The target is a type II toxin-antitoxin system RelE/ParE family toxin from Bacteroidota.

Target sequence: MKREIRLSKRAMQKLDSLLVYLEEEWSTKVKYEFVQKLDKSLKQIQKLPDSFPESEKIRGLRKCVVTKQTTVFYRYSEATIDVVTIFDNRKNPKSLKKETKE

Starting nanobody, numbered sequentially along the chain: QVQLVETGGGLVQAGGSLRLSCAASGNILRFDLMGWYRQAPGKQRELVAAITNAGWVVYADSVQGRFTISRDNAKNAVYLQMNSLTPEDTAVYFCNARIRLGRRGRGAINYWGQGTQVTVSS

Computed backbone of the complex, before any changes:
């Protein structure tokens, strides 16, 4: 069964900002390489959503490290993978609680 | 040039369903995001649903669970299945396609359809 990958509005906004940053401050190539890594990670989550560790700070939330700088936080159900945020790993961990509120 | 053509709008009773279609000229893989916005009289245009070229979706809170967006890359089309409609869903619905710009042109180029009216009667 293939779950639908849903991004929260916050996650989509974070993704848009990151892609703009990567293209402008690095290159179109770096942006595409990141998109490929993100796609691969989301497909891995989609196939085996239980294979990634749970967050110690936030119950029911799992994490997948995409790059050294970027982690996807998600929940899942039988039908969906719900990406709650795409988090910049350099930020203060306390901001994660704010980003994961509905 | 990019042309977006919406079909499927109309009048429906509350609790009913409609399916909107947006056909795009050219290959829709060039757009990083396609989707639907709506605008009711006197209100600002708001996002309803969007889908990336990888198939990742986002919904407005007010439609989540009732609306489903999908894309068919071979037909260059995006669809919005709208179930359990209420009068608050009454609006003009616009198809949107976005190409994100790099370097000089920060932000994006957005292409819009002409809009299709959806009216939900009580």
């Amino acid at each position: 069964m293939k779950r639908e990958i849903r991004l929260s509005k916050r996650a989509m906004q974070k993704l848009d900002s990151l892609l703009v940053y990567l293209e402008e401050e690095w290159s179109t190539k770096v942006k595409y390489e990141f998109v490929q890594k993100l796609d691969k990670s989301l497909k891995q989550i989609q196939k085996l959503p239980d294979s990634f560790p749970e967050s110690e700070k936030i119950r029911g939330l799992r994490k997948c490290v995409v790059t050294k700088q970027t982690t996807v936080f998600y929940r899942y159900s039988e039908a969906t993978i719900d990406v709650v945020t795409i988090f910049d790993n350099r930020k203060n961990p306390k901001s994660l609680k704010k980003e994961t509120k509905e | 040039q990019v042309q977006l053509v919406e079909t499927g709008g109309g009048l429906v009773q509350a609790g009913g369903s409609l399916r909107l279609s947006c056909a795009a000229s050219g290959n829709i893989l060039r757009f990083d995001l396609m989707g639907w916005y709506r605008q009711a009289p006197g209100k600002q245009r708001e996002l309803v649903a969007a889908i990336t070229n990888a198939g990742w979706v986002v919904y407005a809170d007010s439609v989540q669970g009732r609306f489903t967006i999908s894309r068919d890359n071979a037909k260059n089309a995006v669809y919005l299945q709208m179930n359990s409609l209420t009068p608050e869903d009454t609006a003009v619905y616009f198809c949107n396609a976005r190409i994100r710009l790099g370097r000089r042109g920060r932000g994006a180029i957005n292409y819009w359809g002409q809009g299709t009216q959806v009216t939900v009667s009580s």

Every structure and binding outcome here is computed, and none comes from measurement.

Per the model, the first substitution, Gly55 to Ala in the binder's CDR2, probably does not alter affinity. Neither residue makes steady contact with the target, and the starting design remains the template.

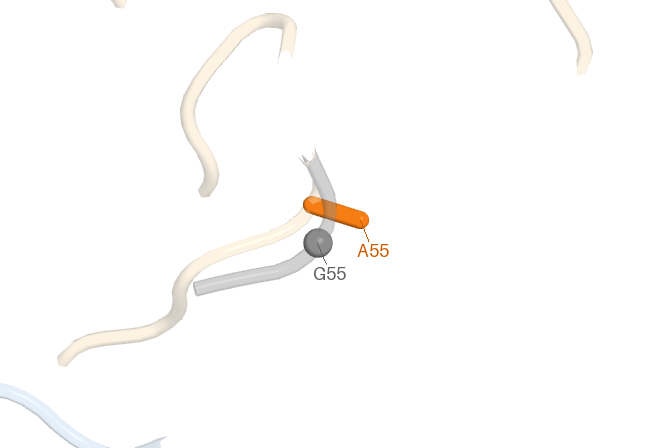
Gly55 to Ala, with no target residue close enough to draw; close-ups show old side chains in gray, new ones in orange and target residues in blue. In every panel, a dashed line is a polar contact in that particular model; some don't hold up in repeat predictions, and the text doesn't count them.

The bottom line on neighboring Ala54 to Gly is much poorer predicted binding. The mutant has no reliable pose, yet the alanine had no steady contact to lose. Glycine may make the loop too flexible, though that is only an inference.

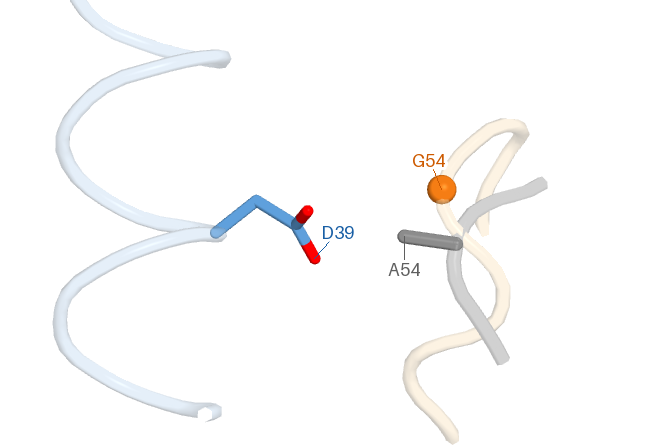
Ala54 to Gly, beside the target's Asp39.

Introduce Val58 to Ala in CDR2, with Leu101 to Glu, Arg103 to Lys and Gly105 to Leu in CDR3, and predicted binding declines steeply. No pose is convincing. Only Val58 was really engaged, resting on the target's helical Lys9 and Met12, so trimming it is a plausible cause, but the four substitutions cannot be separated.

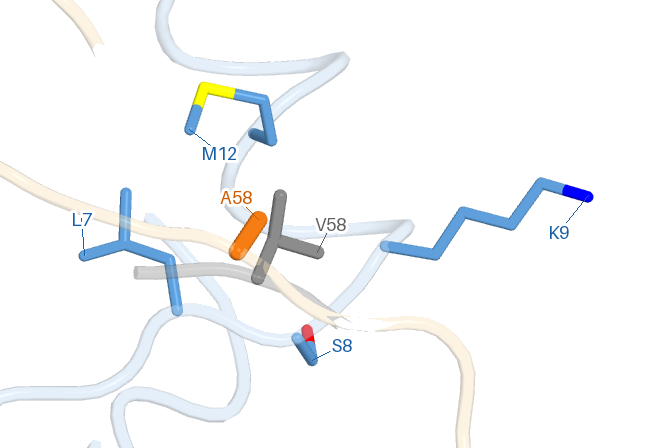
Val58 to Ala, with target residues Leu7, Ser8, Lys9 and Met12.

With Trp56 to Phe in place, modelled binding is far weaker than for the template. This CDR2 tryptophan sits against the target's Ile5, Leu7, Leu15, Leu38, Asp39 and Leu42, a mostly hydrophobic patch between strand and helices. Phenylalanine yields no dependable pose, presumably because its smaller ring cannot fill that space.

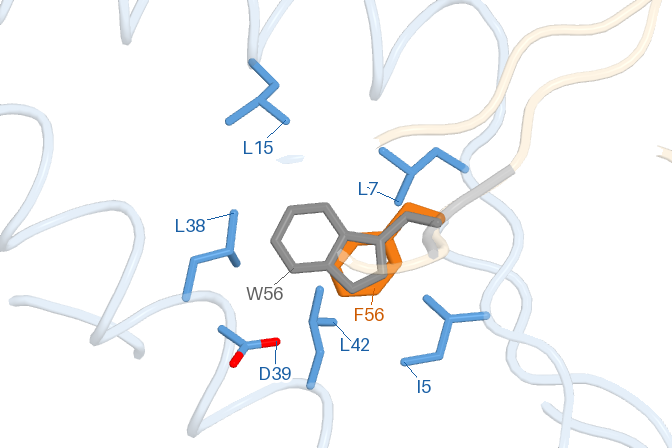
Trp56 to Phe laid onto the earlier pose, with target residues Ile5, Leu7, Leu15, Leu38, Asp39 and Leu42.

For Trp56 to Asn with Val57 to Phe, the forecast is severe impairment. Again the complex does not settle. Small, polar asparagine seems ill suited to the tryptophan's patch. Val57 had lain against the target's Glu4 and Arg6 and paired its backbone with Ile5 and Leu7, but its replacement cannot be judged separately.

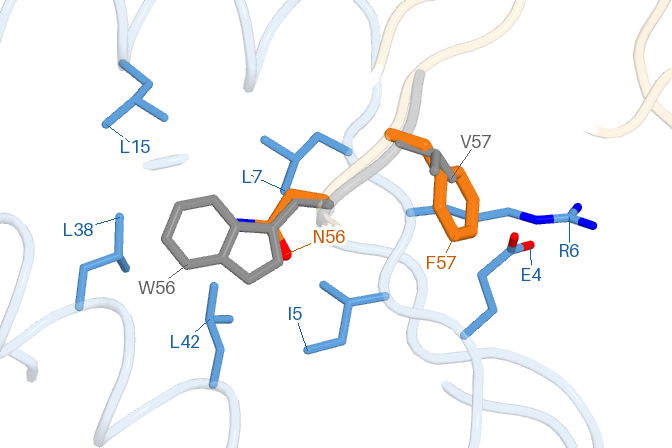
Trp56 to Asn and Val57 to Phe laid onto the earlier pose, with the target's Glu4 through Leu7, Leu15, Leu38 and Leu42.

According to the model, Leu101 to Glu alone probably boosts affinity greatly. The leucine had no steady contact, and the glutamate only grazes the target's Lys31, Tyr32 and Gln36, so local contacts explain little. The pose shifts, however. In CDR1, Arg30 gains a salt bridge to the target's Asp39 despite nearing Lys43, Phe31 meets Val35, and Asp32 escapes the like charge of Asp16. This mutant becomes the template.

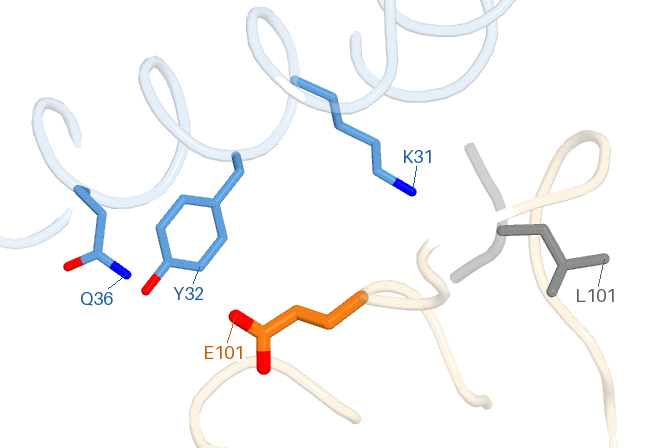
Leu101 to Glu, with the old binder laid onto the new pose beside target residues Lys31, Tyr32 and Gln36.

Arg30 to Asp with Val58 to Ser comes down to much poorer predicted binding. The charge reversal removes the salt bridge to the target's Asp39. Serine trades valine's packing on the target's Lys9 and Met12 for a hydrogen bond to the Leu7 backbone. The pose moves and the binder's Phe31 loses its contacts; either substitution could be responsible.

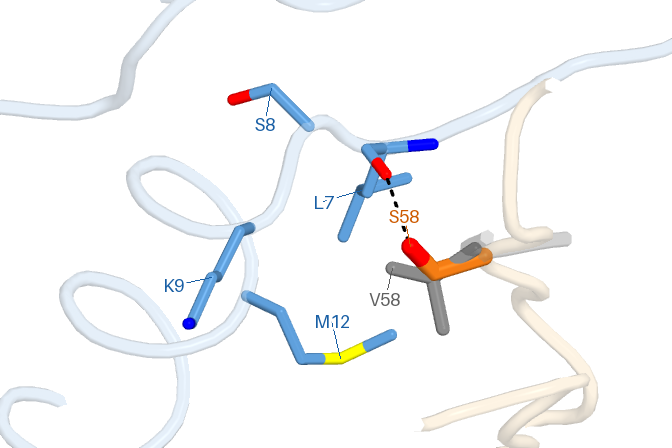
Val58 to Ser, with target residues Leu7, Ser8, Lys9 and Met12.

Make Ala54 to Lys and Arg104 to Trp, and you get an improvement in predicted binding. Where alanine just brushed the target's Asp39, lysine lies along both Val35 and Asp39, plausibly suiting them with its long chain and positive tip. Arg104 only skimmed the target's Glu23, and Trp104 has no steady partner. The binder's Tyr59 gains a hydrogen bond to Glu4, while Arg30 loses its salt bridge. The credit belongs to the pair, and both pass into the template.

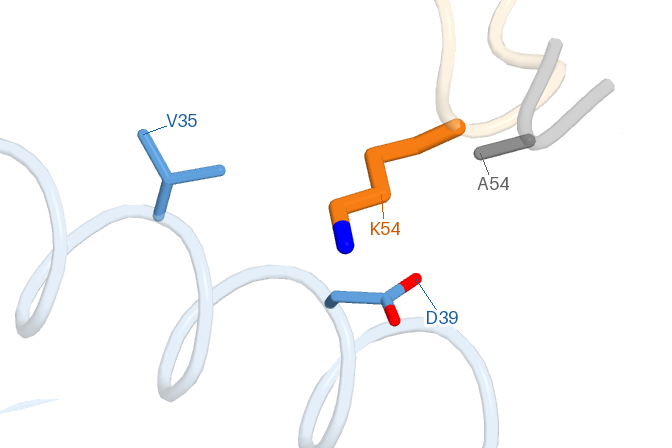
Ala54 to Lys, with the target's Val35 and Asp39.

With Arg30 to Ser, Ile99 to Lys, Gly105 to Leu and Asn110 to His in place, expected binding is about the same as the template's. None of these positions holds the target steadily before or after, and the substitutions are not kept.

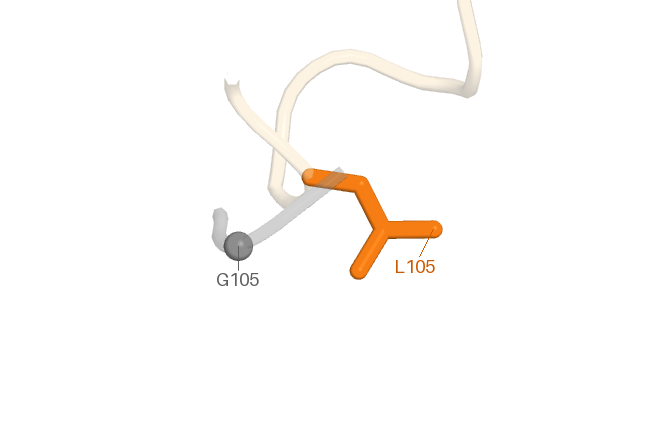
Gly105 to Leu, with no target residue close enough to draw.

For Leu33 to Ile, Lys54 to Ala, Val58 to Ser and Trp104 to Arg, the likely result is heavy impairment. Ile33 in CDR1 adds the target's Asp16 to leucine's Met12 contact, but Ala54 gives up Val35 and Asp39, and position 104 stays unengaged. Ser58 leaves the target's Lys9 for Leu7 and Met12, while Val57 loses its backbone bond to Ile5. Undoing the previous gain probably compounds a loosened strand pairing.

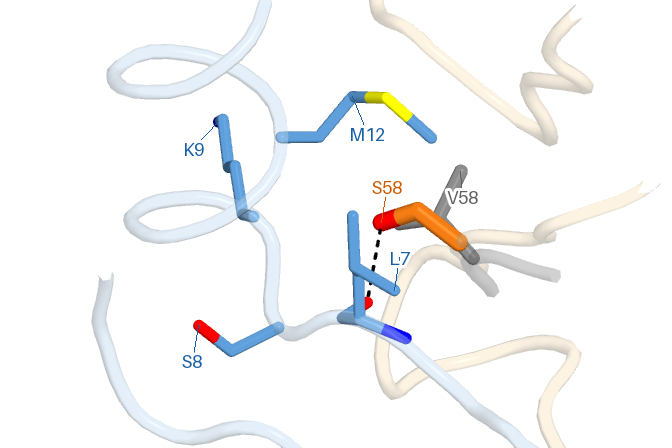
Val58 to Ser, with target residues Leu7, Ser8, Lys9 and Met12.

Per the model, Arg103 to Gly with Gly105 to Leu probably leaves affinity unchanged. Still, CDR3 rearranges. Arg103's hydrogen bonds to the target's Glu23 and Trp26 backbone go, while Leu105 settles on Met12, Gln13 and Asp16, and Trp104 reaches Met12 and Leu15. The binder's Arg98 and Arg100 both lose salt bridges to Asp16, which may cancel the new packing. The template stands.

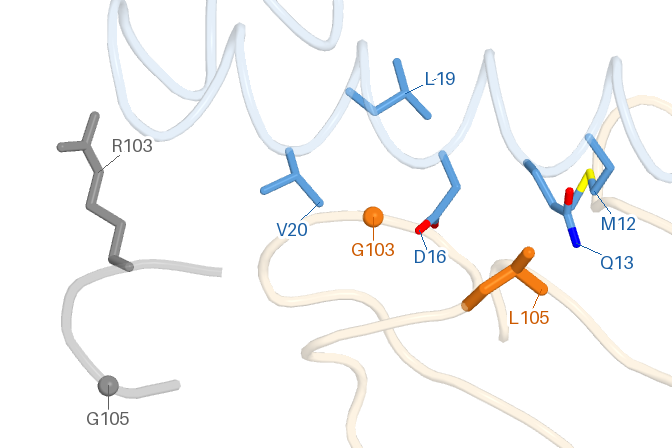
Arg103 to Gly and Gly105 to Leu, with the old binder laid onto the new pose beside target residues Met12, Gln13, Asp16, Leu19 and Val20.

The upshot of Leu33 to Ile with Val58 to Ser is poorer predicted binding. Ile33 again touches the target's Met12 and Asp16, and Ser58 bonds to the Leu7 backbone. The pose shifts, Val57 loses its bond to the target's Ile5, and Tyr59 leaves Glu4 and Arg6. The strand pairing therefore suffers even with the binder's Lys54 and Trp104 retained.

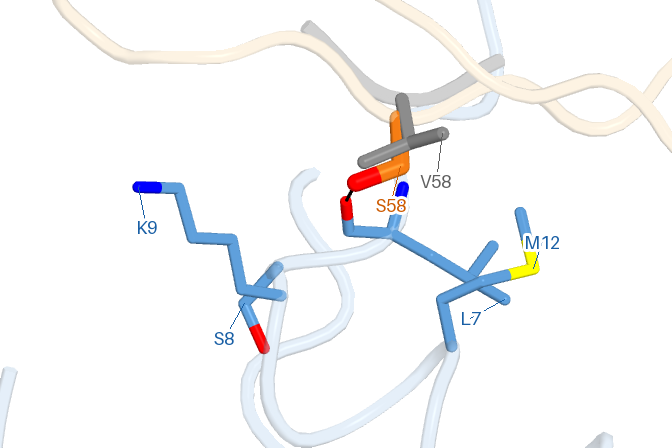
Val58 to Ser, with target residues Leu7, Ser8, Lys9 and Met12.

Introduce Arg100 to Met alone and computed binding declines. Methionine lies on the target's Asp16, Leu19 and Val20 but cannot replace arginine's salt bridge to Asp16. In this arrangement of CDR3, the charge appears to be worth more than the packing.

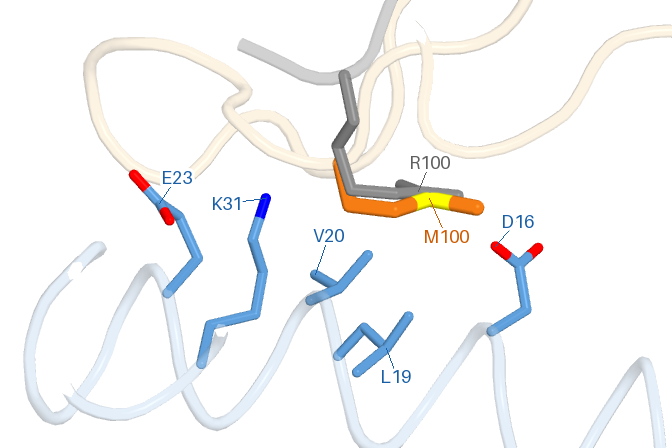
Arg100 to Met, with target residues Asp16, Leu19, Val20, Glu23 and Lys31.

With Val57 to Thr and Tyr59 to Trp in place, predicted binding roughly matches the template's. Threonine, branched like valine, preserves the backbone pairing and adds hydrogen bonds to the target's Glu4 and Ile5. Tryptophan keeps tyrosine's Glu4 bond and Arg6 packing. The pair is tolerated but not adopted.

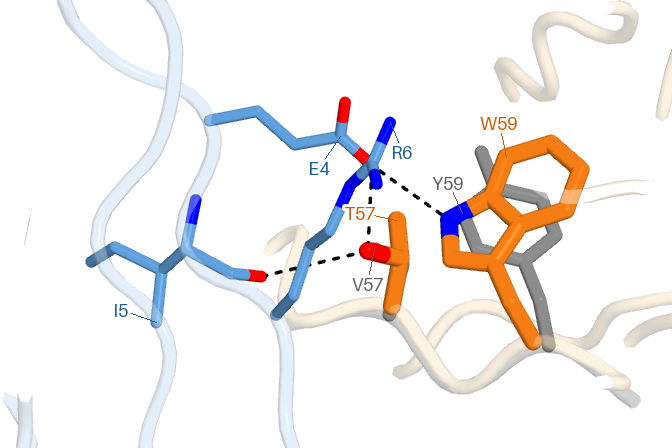
Val57 to Thr and Tyr59 to Trp, with target residues Glu4, Ile5 and Arg6.

Ile99 to Gln with Asn110 to His is a probable wash for binding. Both CDR3 positions stay without steady target contacts, and the template is unchanged.

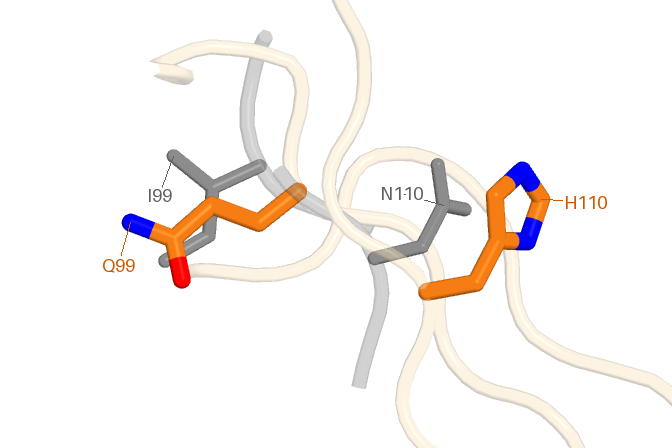
Ile99 to Gln and Asn110 to His, with no target residue close enough to draw.

The model suggests that Asn53 to Val, Lys54 to Ala, Trp104 to Arg and Ala108 to Pro together lower affinity sharply. No trustworthy pose emerges. Only Lys54 had steady contacts, with the target's Val35 and Asp39, but earlier designs docked without it, so the valine or proline may also distort a loop.

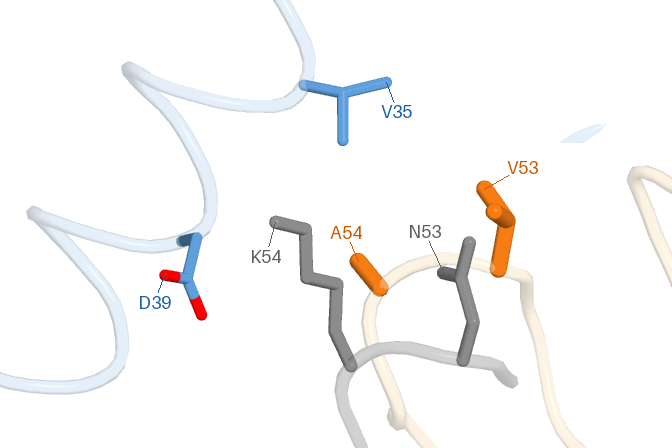
Lys54 to Ala and Asn53 to Val, with the target's Val35 and Asp39.

The bottom line on Val58 to Tyr, Tyr59 to Val, Arg98 to Lys and Arg103 to Asn is poorer modelled binding. The pose shifts, and Tyr58 lies on the target's Ser8 as well as Lys9. The other three disengage: position 59 from the target's Glu4 and Arg6, position 98 from Asp16, and position 103 from the Glu23 and Trp26 backbone. Those losses likely outweigh the small gain.

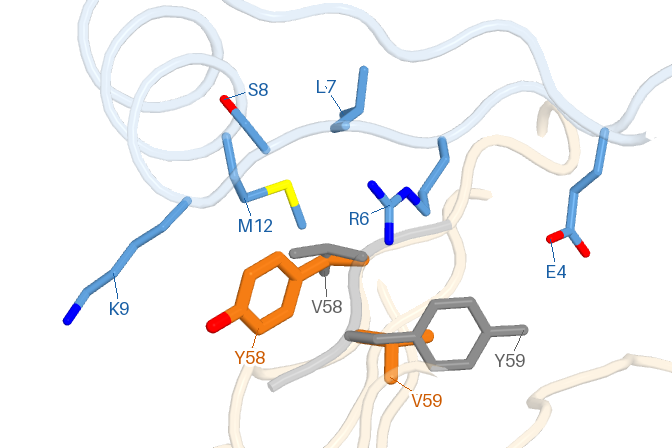
Val58 to Tyr and Tyr59 to Val, with target residues Glu4, Arg6, Leu7, Ser8, Lys9 and Met12.

Combine Arg100 to Met, Glu101 to Leu, Arg103 to Gly and Gly105 to Leu, and predicted binding improves. Met100 leaves the target's Asp16 for Tyr32, while Leu101 and Gly103 make only glancing contacts. Trp104 and Leu105 cover the target's Met12, and the Gly102 backbone bonds to Lys31. The salt bridges to Asp16 give way to backbone hydrogen bonds. The glycine and leucine pair had already displaced those bridges, so replacing Arg100 may now cost little, although no single substitution can claim the gain. All four are kept.

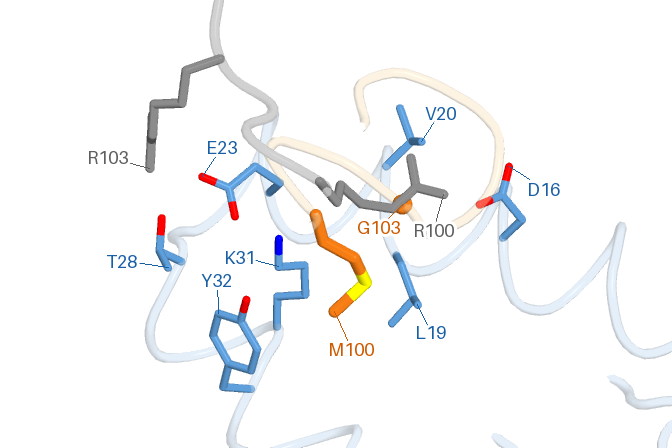
Arg100 to Met and Arg103 to Gly, with target residues Asp16, Leu19, Val20, Glu23, Thr28, Lys31 and Tyr32.

This mutant is the best overall, with a confidently modelled interface and far stronger predicted binding than the start. It carries Lys54, Met100, Gly103, Trp104 and Leu105, with position 101 back to leucine.

Final sequence: QVQLVETGGGLVQAGGSLRLSCAASGNILRFDLMGWYRQAPGKQRELVAAITNKGWVVYADSVQGRFTISRDNAKNAVYLQMNSLTPEDTAVYFCNARIMLGGWLRGAINYWGQGTQVTVSS

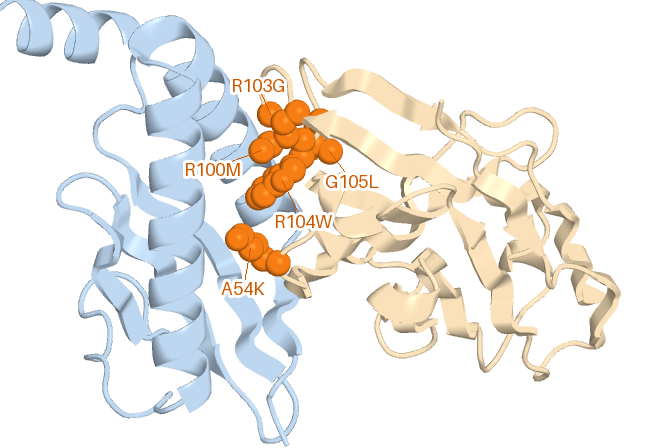
The final complex, with the target in pale blue, the binder in pale orange and side chains that differ from the start as orange spheres.

The predictions favor a binder anchored through CDR2. Trp56 fills the patch around the target's Ile5, Leu7, Leu38 and Leu42, and a branched residue at 57 pairs its backbone with the target's strand. Valine suits 58, an aromatic at 59 covers the target's Arg6, and lysine at 54 reaches Gln36 and Asp39.

In CDR3, they favor hydrophobic side chains at 104 and 105 over the target's helix around Met12, alongside the binder's Leu33, with Gly103 and Met100 accompanying them. The target's Asp16 is best given partners, either arginines or the backbone of binder residues 104 to 106. The models argue against shrinking Trp56, placing glycine at 54, or removing Arg100 without remodelling its loop. Small residues at 58 also look unfavorable, though they were only tried alongside other substitutions.